# Exploring a minibinder's interface with 8-oxo-dGTP diphosphatase

The starting design is an 82-residue helical minibinder that sits mainly against the C-terminal helical region of its target, a bacterial 8-oxo-dGTP diphosphatase. All structures and binding effects described here are computed, not measured.

Target sequence: MTQARPKIIDVAAGVFAKDNQVLVARRAKGQHLAGKWEFPGGKIEHGETPEECLCREFKEEFDVTITVGEYVAESIHKYPDKNIRLLAYYVTLISGNFTLKVHDAIKWVEIKHLLQINLAEADIPIAAVLEQQENQPVQP

Starting design: QRRRFYFDFENFKEMIKERVKGDKEAEKFFEELEKLEDFDEKEFEKIKKKLAKQFKDNPAGGAILLAYLIVKFIVKQQEEEQ

Predicted complex (target, then binder):
């Protein structure tokens, strides 16, 4: 067997949730996956925790300071030349006002409507988990 | 401590079925996707292109069906890797 294994790239995503809504951001024209909505975040750098990555990325992308909360889920998405392992965490705002530096739009979307927007493919499994969690009642 | 992706595919399938209810074109496409059993990455890409073309004027319906297709493909890949 001479086939090389695909590389796995770890990416952190922040699920900024408030009042059954989550924040999504649309990638600007000229960027990879332009026009698609995503949970904001980015590639985890060597020696960085997912939490450190999210704090850095939210500062870089929006000029805001966040705290990182509970783990949501992870998924592995296969692209032709690489595999993305997306690690999703809830995040909350400490300070700042969102300033768009790399995205061309942000919006709040009700969790029940997430799967009907044009999400990046890697983010869809996370959105599916979020919607499923909203629909699972606590049984007596 | 990190948790692996936990997902109840049957519950997800029923949710998608409910969301396409009343849209005959989306219902029909969902039924076709539901019947897929042995599809590879090449066929997955072909179906994605067919979906995008067919639902160009119904982006919400197209997005719901794409979500089902992607999650189904992920579940199949996980089964093959075990």
């Amino acid at each position: 067997m001479t086939q090389a294994r695909p590389k796995i790239i770890d990416v952190a995503a922040g699920v900024f949730a408030k009042d059954n809504q989550v924040l999504v951001a649309r990638r600007a024209k000229g960027q990879h996956l332009a026009g698609k909505w995503e949970f904001p975040g980015g590639k985890i750098e060597h020696g960085e925790t997912p939490e450190e990555c999210l704090c850095r990325e939210f500062k870089e992308e929006f000029d805001v300071t966040i705290t990182v909360g509970e783990y949501v889920a992870e998924s592995i998405h296969k692209y032709p030349d690489k595999n993305i392992r997306l690690l999703a965490y809830y995040v909350t705002l400490i300070s700042g006002n969102f300033t768009l530096k790399v995205h061309d739009a942000i919006k709040w979307v009700e969790i029940k409507h997430l799967l009907q927007i044009n999400l990046a493919e890697a983010d869809i499994p996370i959105a599916a988990v979020l919607e499923q969690q909203e629909n699972q009642p606590v049984q007596p | 401590q990190r948790r692996r992706f936990y997902f109840d595919f049957e519950n997800f399938k029923e949710m998608i079925k409910e969301r396409v209810k009343g849209d005959k074109e989306a219902e029909k496409f969902f039924e076709e996707l539901e019947k897929l059993e042995d599809f590879d990455e090449k066929e997955f890409e072909k179906i994605k292109k067919k979906l995008a073309k067919q639902f160009k004027d119904n982006p919400a319906g197209g997005a719901i069906l794409l979500a089902y297709l992607i999650v189904k493909f992920i579940v199949k890949q996980q089964e093959e890797e075990q």

The binder's fourth helix lies across target Leu115, Gln116, Glu121, Ile124 and Pro125. Its opening loop and first helix bring Phe5, Phe7 and Phe12 to the surface around target Ala128 and Val129. Binder Arg19, Lys48 and Glu81 form salt bridges with target Glu131, Glu121 and Lys78, respectively.

Each candidate is made from the best binder so far, called the baseline, and compared with it. Mutations carry forward only when predicted binding improves.

## The fourth helix

Q: What does Ile64Met do in the fourth helix?

A: Predicted binding is greatly reduced. Ile64 rests against target Leu115 and Gln116, whereas the methionine variant has no reliable placement on the target. Both side chains are hydrophobic, so the site may depend on isoleucine's compact, branched shape.

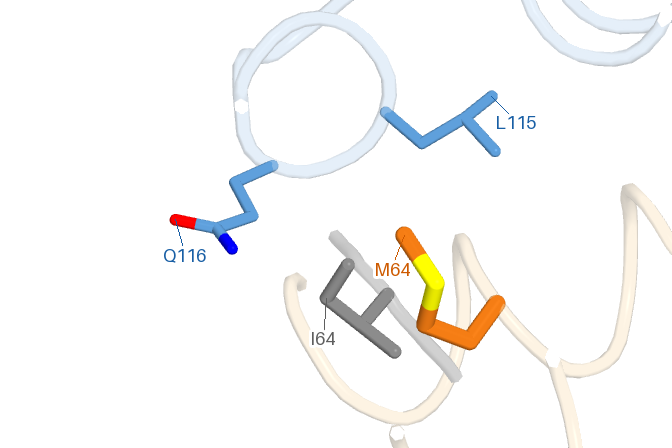
Ile64Met beside target Leu115 and Gln116, with the old side chain in gray, the new one in orange and target residues in blue. Throughout, dashed lines are the polar contacts of just the one model drawn; a bond that most other predictions lack is treated as absent in the text.

Q: How does Ile70Ser fare, farther along the helix?

A: Predicted binding is essentially unchanged, and the baseline stays. Isoleucine lies against target Glu121, while serine meets target Ile124 instead. A large hydrophobic side chain appears dispensable here.

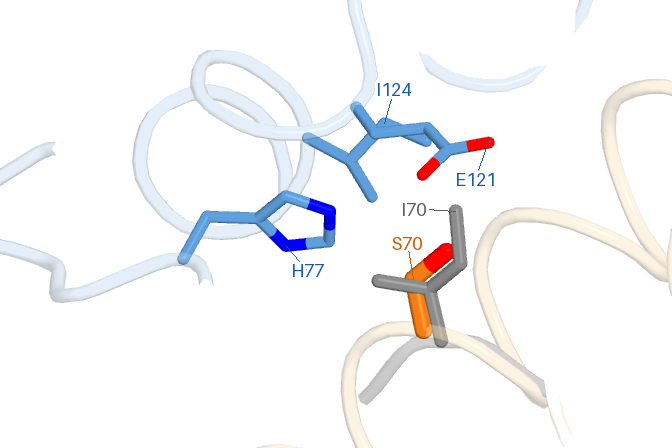
Ile70Ser with target His77, Glu121 and Ile124.

Q: What follows from Gln78Glu, near the helix's end?

A: This candidate outperforms the baseline in silico and takes its place. Neither side chain keeps a lasting contact with the target, and the salt bridge from binder Glu81 to target Lys78 disappears. The mutation adds a negative charge, but the contacts do not explain the gain.

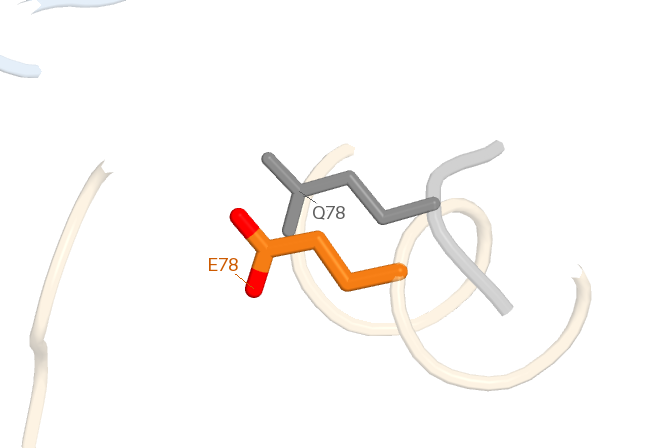
Gln78Glu, with no target residue near enough to draw.

Q: What about Ala67Phe, in the middle of the helix?

A: It underperforms by a wide margin in silico. Ala67 sits against target Leu115, and with phenylalanine no convincing complex emerges. A space that suits a methyl group probably cannot hold an aromatic ring.

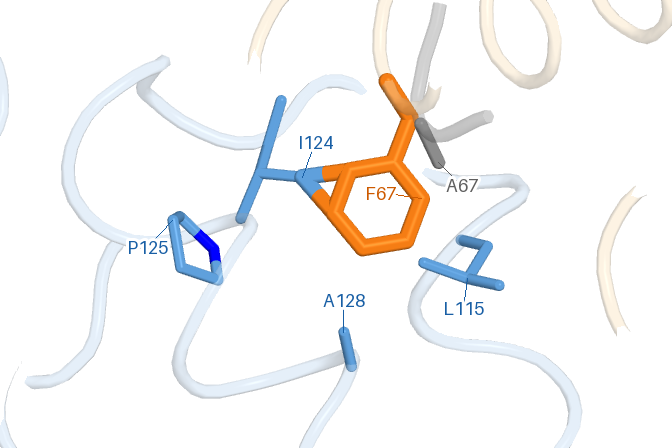
Ala67Phe among target Leu115, Ile124, Pro125 and Ala128.

## The opening loop and the first three helices

Q: What happens when Arg4Lys in the opening loop is paired with Met15Gly in the first helix?

A: Predicted binding falls sharply, and the binder's placement becomes uncertain. In the baseline, Arg4 has no stable target partner, while Met15 leans on target Glu131. Glycine removes that side chain and tends to destabilize helices, making it the likelier cause, though this candidate cannot separate the two mutations.

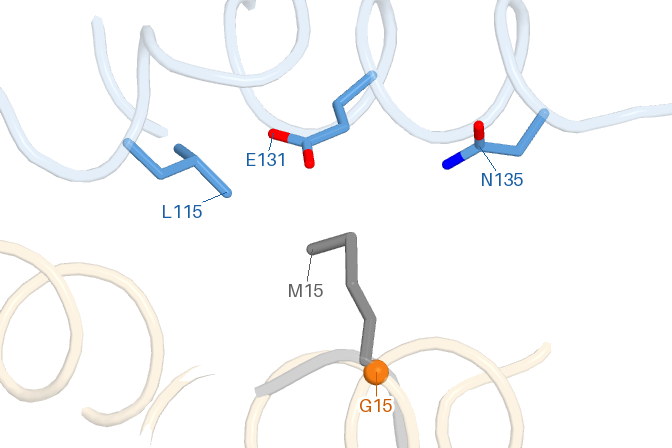
Met15Gly overlaid on the earlier design's pose, with target Leu115, Glu131 and Asn135.

Q: How does Glu34Met in the second helix compare?

A: It is about level with the baseline in silico. Neither the charged glutamate nor the nonpolar methionine engages the target consistently, which may be why the swap matters little.

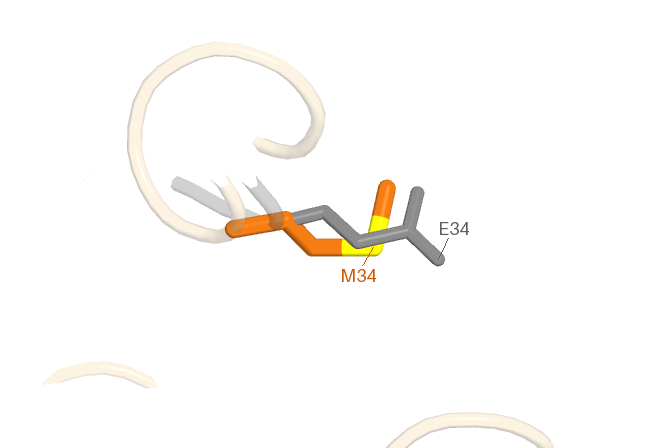
Glu34Met, with no target residue within drawing distance.

Q: What comes of combining Arg3Glu in the loop with Lys48Tyr in the third helix?

A: Predicted binding is reduced. Arg3 grazes target Tyr71 and Glu74, while its replacement finds no regular partner. Tyr48 still lies against target Glu121, but offers a hydrogen bond where lysine made a salt bridge. The lost charge pair is a plausible cause, although either mutation could contribute.

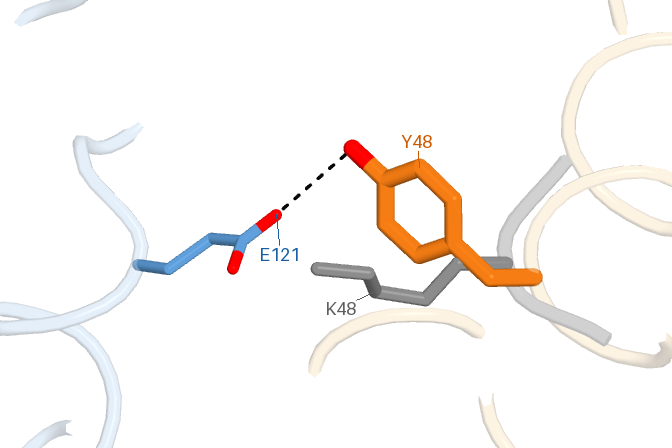
Lys48Tyr next to target Glu121.

Q: What is the effect of Phe12Val in the first helix?

A: The candidate badly underperforms in silico. Phe12 spans target Leu115 and Ala128, and the valine variant cannot be placed with confidence. Valine is hydrophobic too, but probably too short to cover this patch.

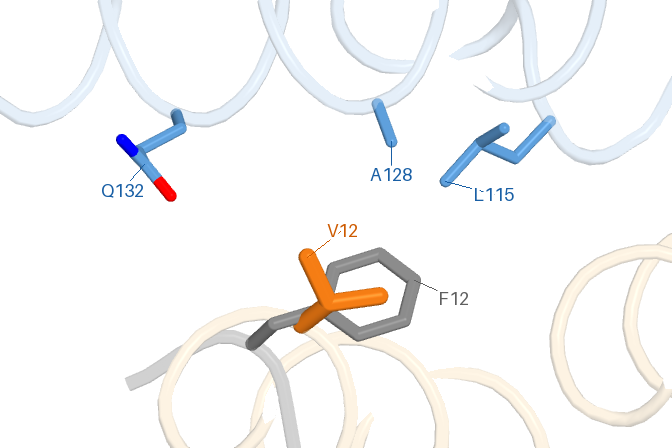
Phe12Val with target Leu115, Ala128 and Gln132.

## The rim and positions beyond it

Q: How do Tyr6Lys in the loop and Ala60Lys in the fourth helix do together?

A: Predicted binding is improved, and both mutations join the baseline. Position 6 has no persistent target contact before or after. Ala60 only brushes target Gln116, whereas the longer lysine settles against it. That packing may help, but neither mutation is tested alone, so the gain belongs to the pair.

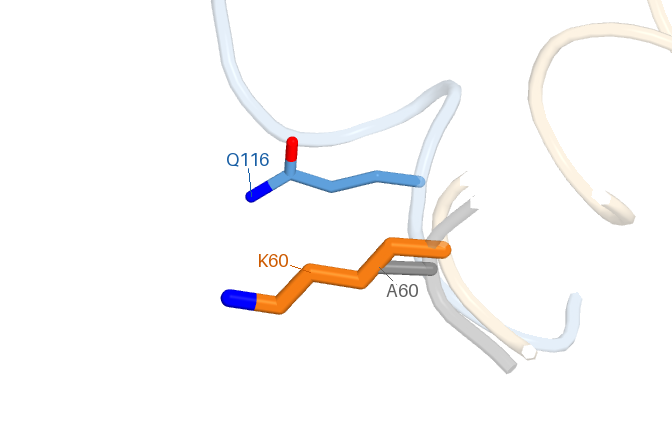
Ala60Lys beside target Gln116.

Q: What does Ala26Leu do in the second helix?

A: It leaves predicted binding about the same and is not kept. Position 26 holds no contact with the target in either form. Elsewhere, binder Phe5 picks up target Ser75 and binder Gln77 meets target Lys78, with no evident benefit.

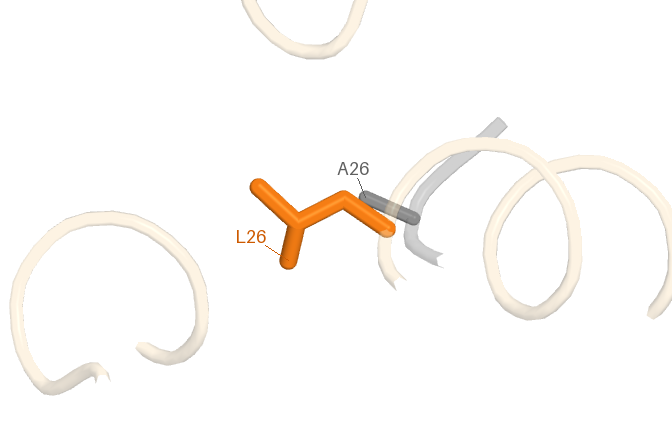
Ala26Leu, with no target residue close enough to show.

Q: How does Glu34Met behave on the present baseline?

A: Once more, predicted binding is effectively unchanged. This second-helix position still lacks a consistent target partner with either side chain.

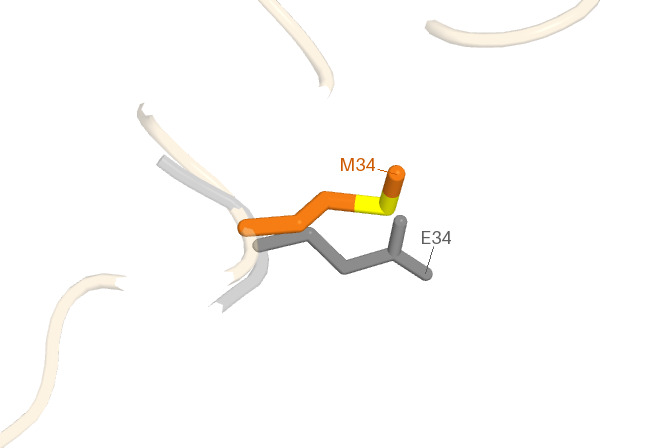
Glu34Met, again with no target residue in drawing range.

Q: What does Arg4Lys do by itself?

A: It roughly matches the baseline in silico. The loop keeps its positive charge and loses only arginine's glancing contacts with target Glu74 and Ile76. This points to Met15Gly as the source of the earlier pair's large loss, although the baseline has since changed.

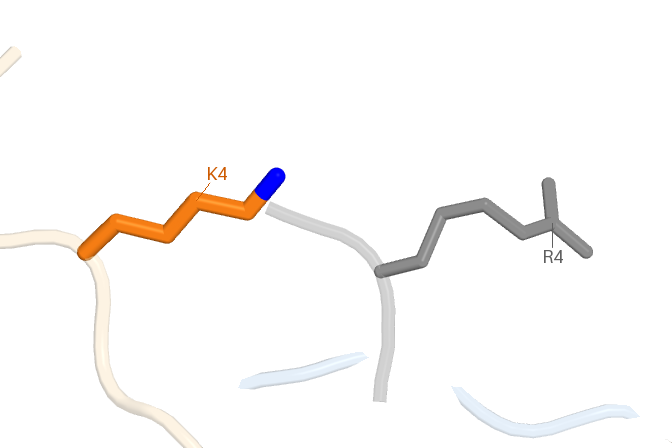
Arg4Lys with the old binder overlaid on the new pose and no target residue near enough to draw.

## Around the target's polar side chains

Q: How does Asn11Lys fare in the first helix?

A: It outperforms in silico and becomes the baseline. Asn11 hydrogen-bonds to target Gln132 in the starting design but by now only skims it, as does lysine. A positive charge may suit nearby acidic target residues such as Glu134, though no new contact accounts for the gain.

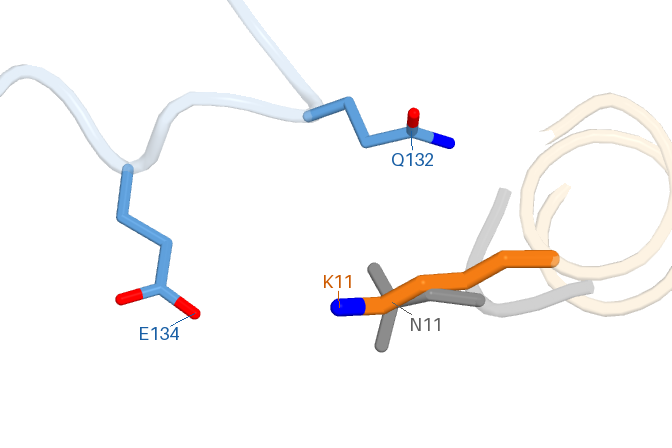
Asn11Lys with target Gln132 and Glu134.

Q: And Met15Gln, a turn farther along?

A: Predicted binding holds steady, so methionine stays. Glutamine trades packing against target Glu131 for faint contacts with target Gln132 and Asn135, and binder Phe12 loses touch with target Leu115. Set beside the glycine variant, this suggests that a helix-friendly side chain matters more here than methionine itself.

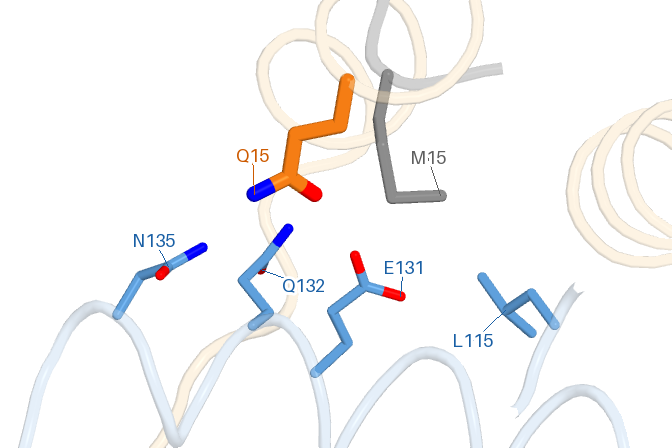
Met15Gln with target Leu115, Glu131, Gln132 and Asn135.

Q: What does Lys48Tyr do on its own?

A: It underperforms the baseline in silico. The third helix again swaps its salt bridge to target Glu121 for a hydrogen bond while keeping the packing. The loss therefore does not require Arg3Glu, and a neutral hydroxyl seems a poor substitute for a positive charge opposite this carboxylate.

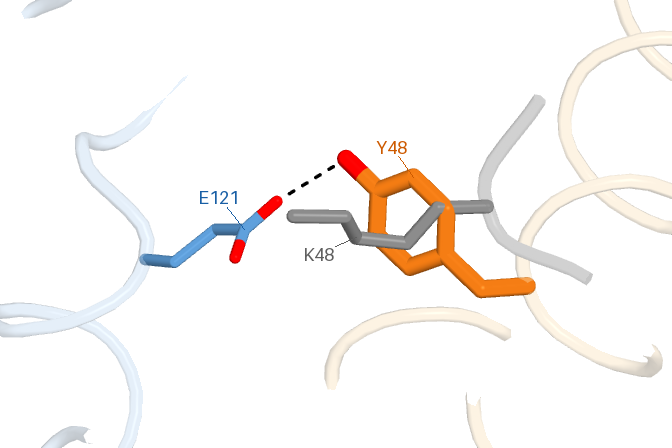
Lys48Tyr with target Glu121.

Q: What comes of Glu81Gln, at the tip of the fourth helix?

A: There is no clear change in predicted binding. Glu81 now makes only marginal contact with target Lys78, and neutral glutamine has no lasting partner. With the original salt bridge already gone, there is presumably little to lose.

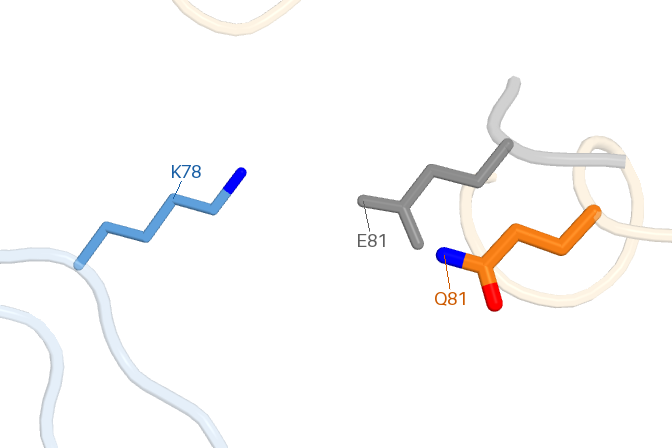
Glu81Gln near target Lys78.

## Around the target's nonpolar side chains

Q: What happens with Phe7Asn in the opening loop?

A: Predicted binding drops steeply. Phe7 lies across target Ala128, Val129 and Gln132, and the asparagine variant yields no dependable bound arrangement. A small polar amide probably cannot replace the ring's broad nonpolar surface.

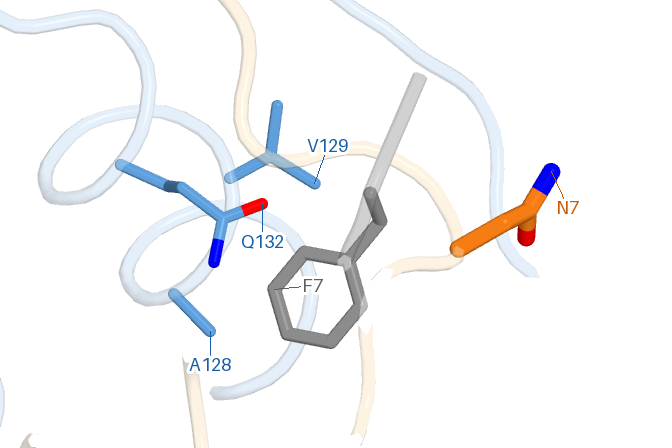
Phe7Asn superimposed on the earlier design's pose, with target Ala128, Val129 and Gln132.

Q: How does Ala67Asp do in the fourth helix?

A: In silico it falls far below the baseline, with no trustworthy fit to the target. Aspartate would press a charge against target Leu115, where alanine offers a methyl group. Together with the phenylalanine result, this suggests that the position needs to be both small and nonpolar.

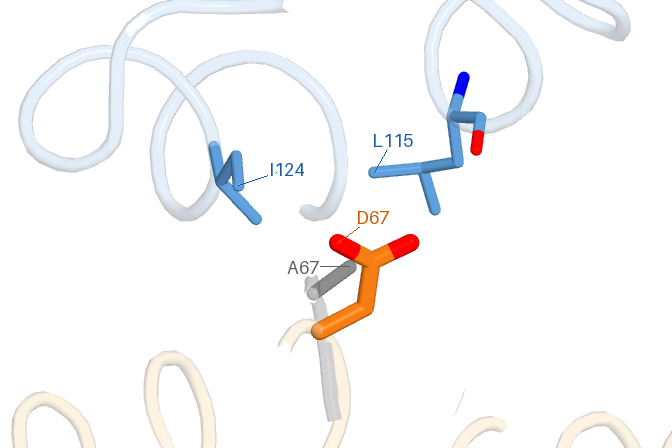
Ala67Asp beside target Leu115 and Ile124.

Q: What about Phe12Arg in the first helix?

A: Predicted binding is severely reduced, and the complex is no longer well defined. Arginine is long, but would bring a charge to target Leu115 and Ala128, which the ring covers in the baseline. Given the valine result, the site appears to need bulk and hydrophobicity together.

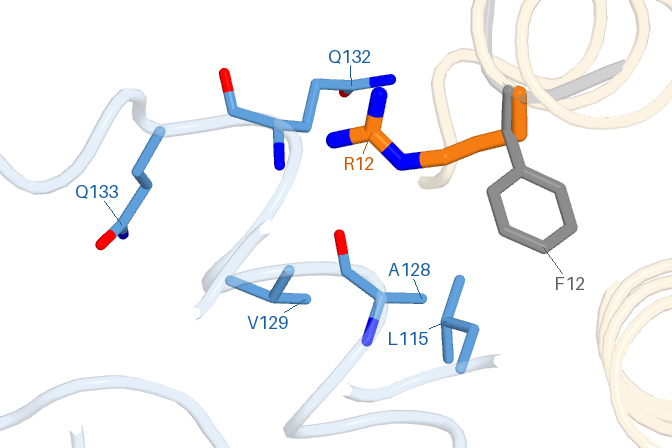
Phe12Arg overlaid on the earlier design's pose, with target Leu115, Ala128, Val129, Gln132 and Gln133.

## The whole interface

The best design carries Tyr6Lys, Asn11Lys, Ala60Lys and Gln78Glu, and it far outperforms the starting design in silico.

Final design: QRRRFKFDFEKFKEMIKERVKGDKEAEKFFEELEKLEDFDEKEFEKIKKKLAKQFKDNPKGGAILLAYLIVKFIVKQEEEEQ

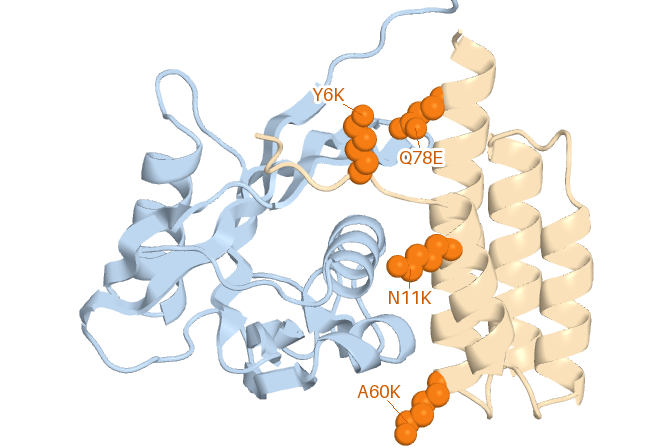
The final complex, with the target in pale blue, the binder in pale orange and side chains that differ from the start as orange spheres.

The predictions favor a binder that fits closely over target Leu115, Ala128 and Val129. That means large hydrophobic rings at binder positions 7 and 12, branched isoleucine at 64 and small, nonpolar alanine at 67. Beside this core, they favor a positive charge at binder position 48 to pair with target Glu121, and a helix-friendly residue such as methionine or glutamine at 15.

The computed gains come from outside the core: lysines at binder positions 6 and 60 as a pair, lysine at 11 and glutamate at 78. Of these, only Lys60 makes a visibly fuller contact, with target Gln116. Binder positions 4, 26, 34, 70 and 81 tolerate the substitutions tried.

The changes the predictions warn against are replacing Phe7 or Phe12 with something small or polar, swapping Ile64 for methionine, adding bulk or charge at 67, giving up the salt bridge at 48 and, probably, placing glycine at 15.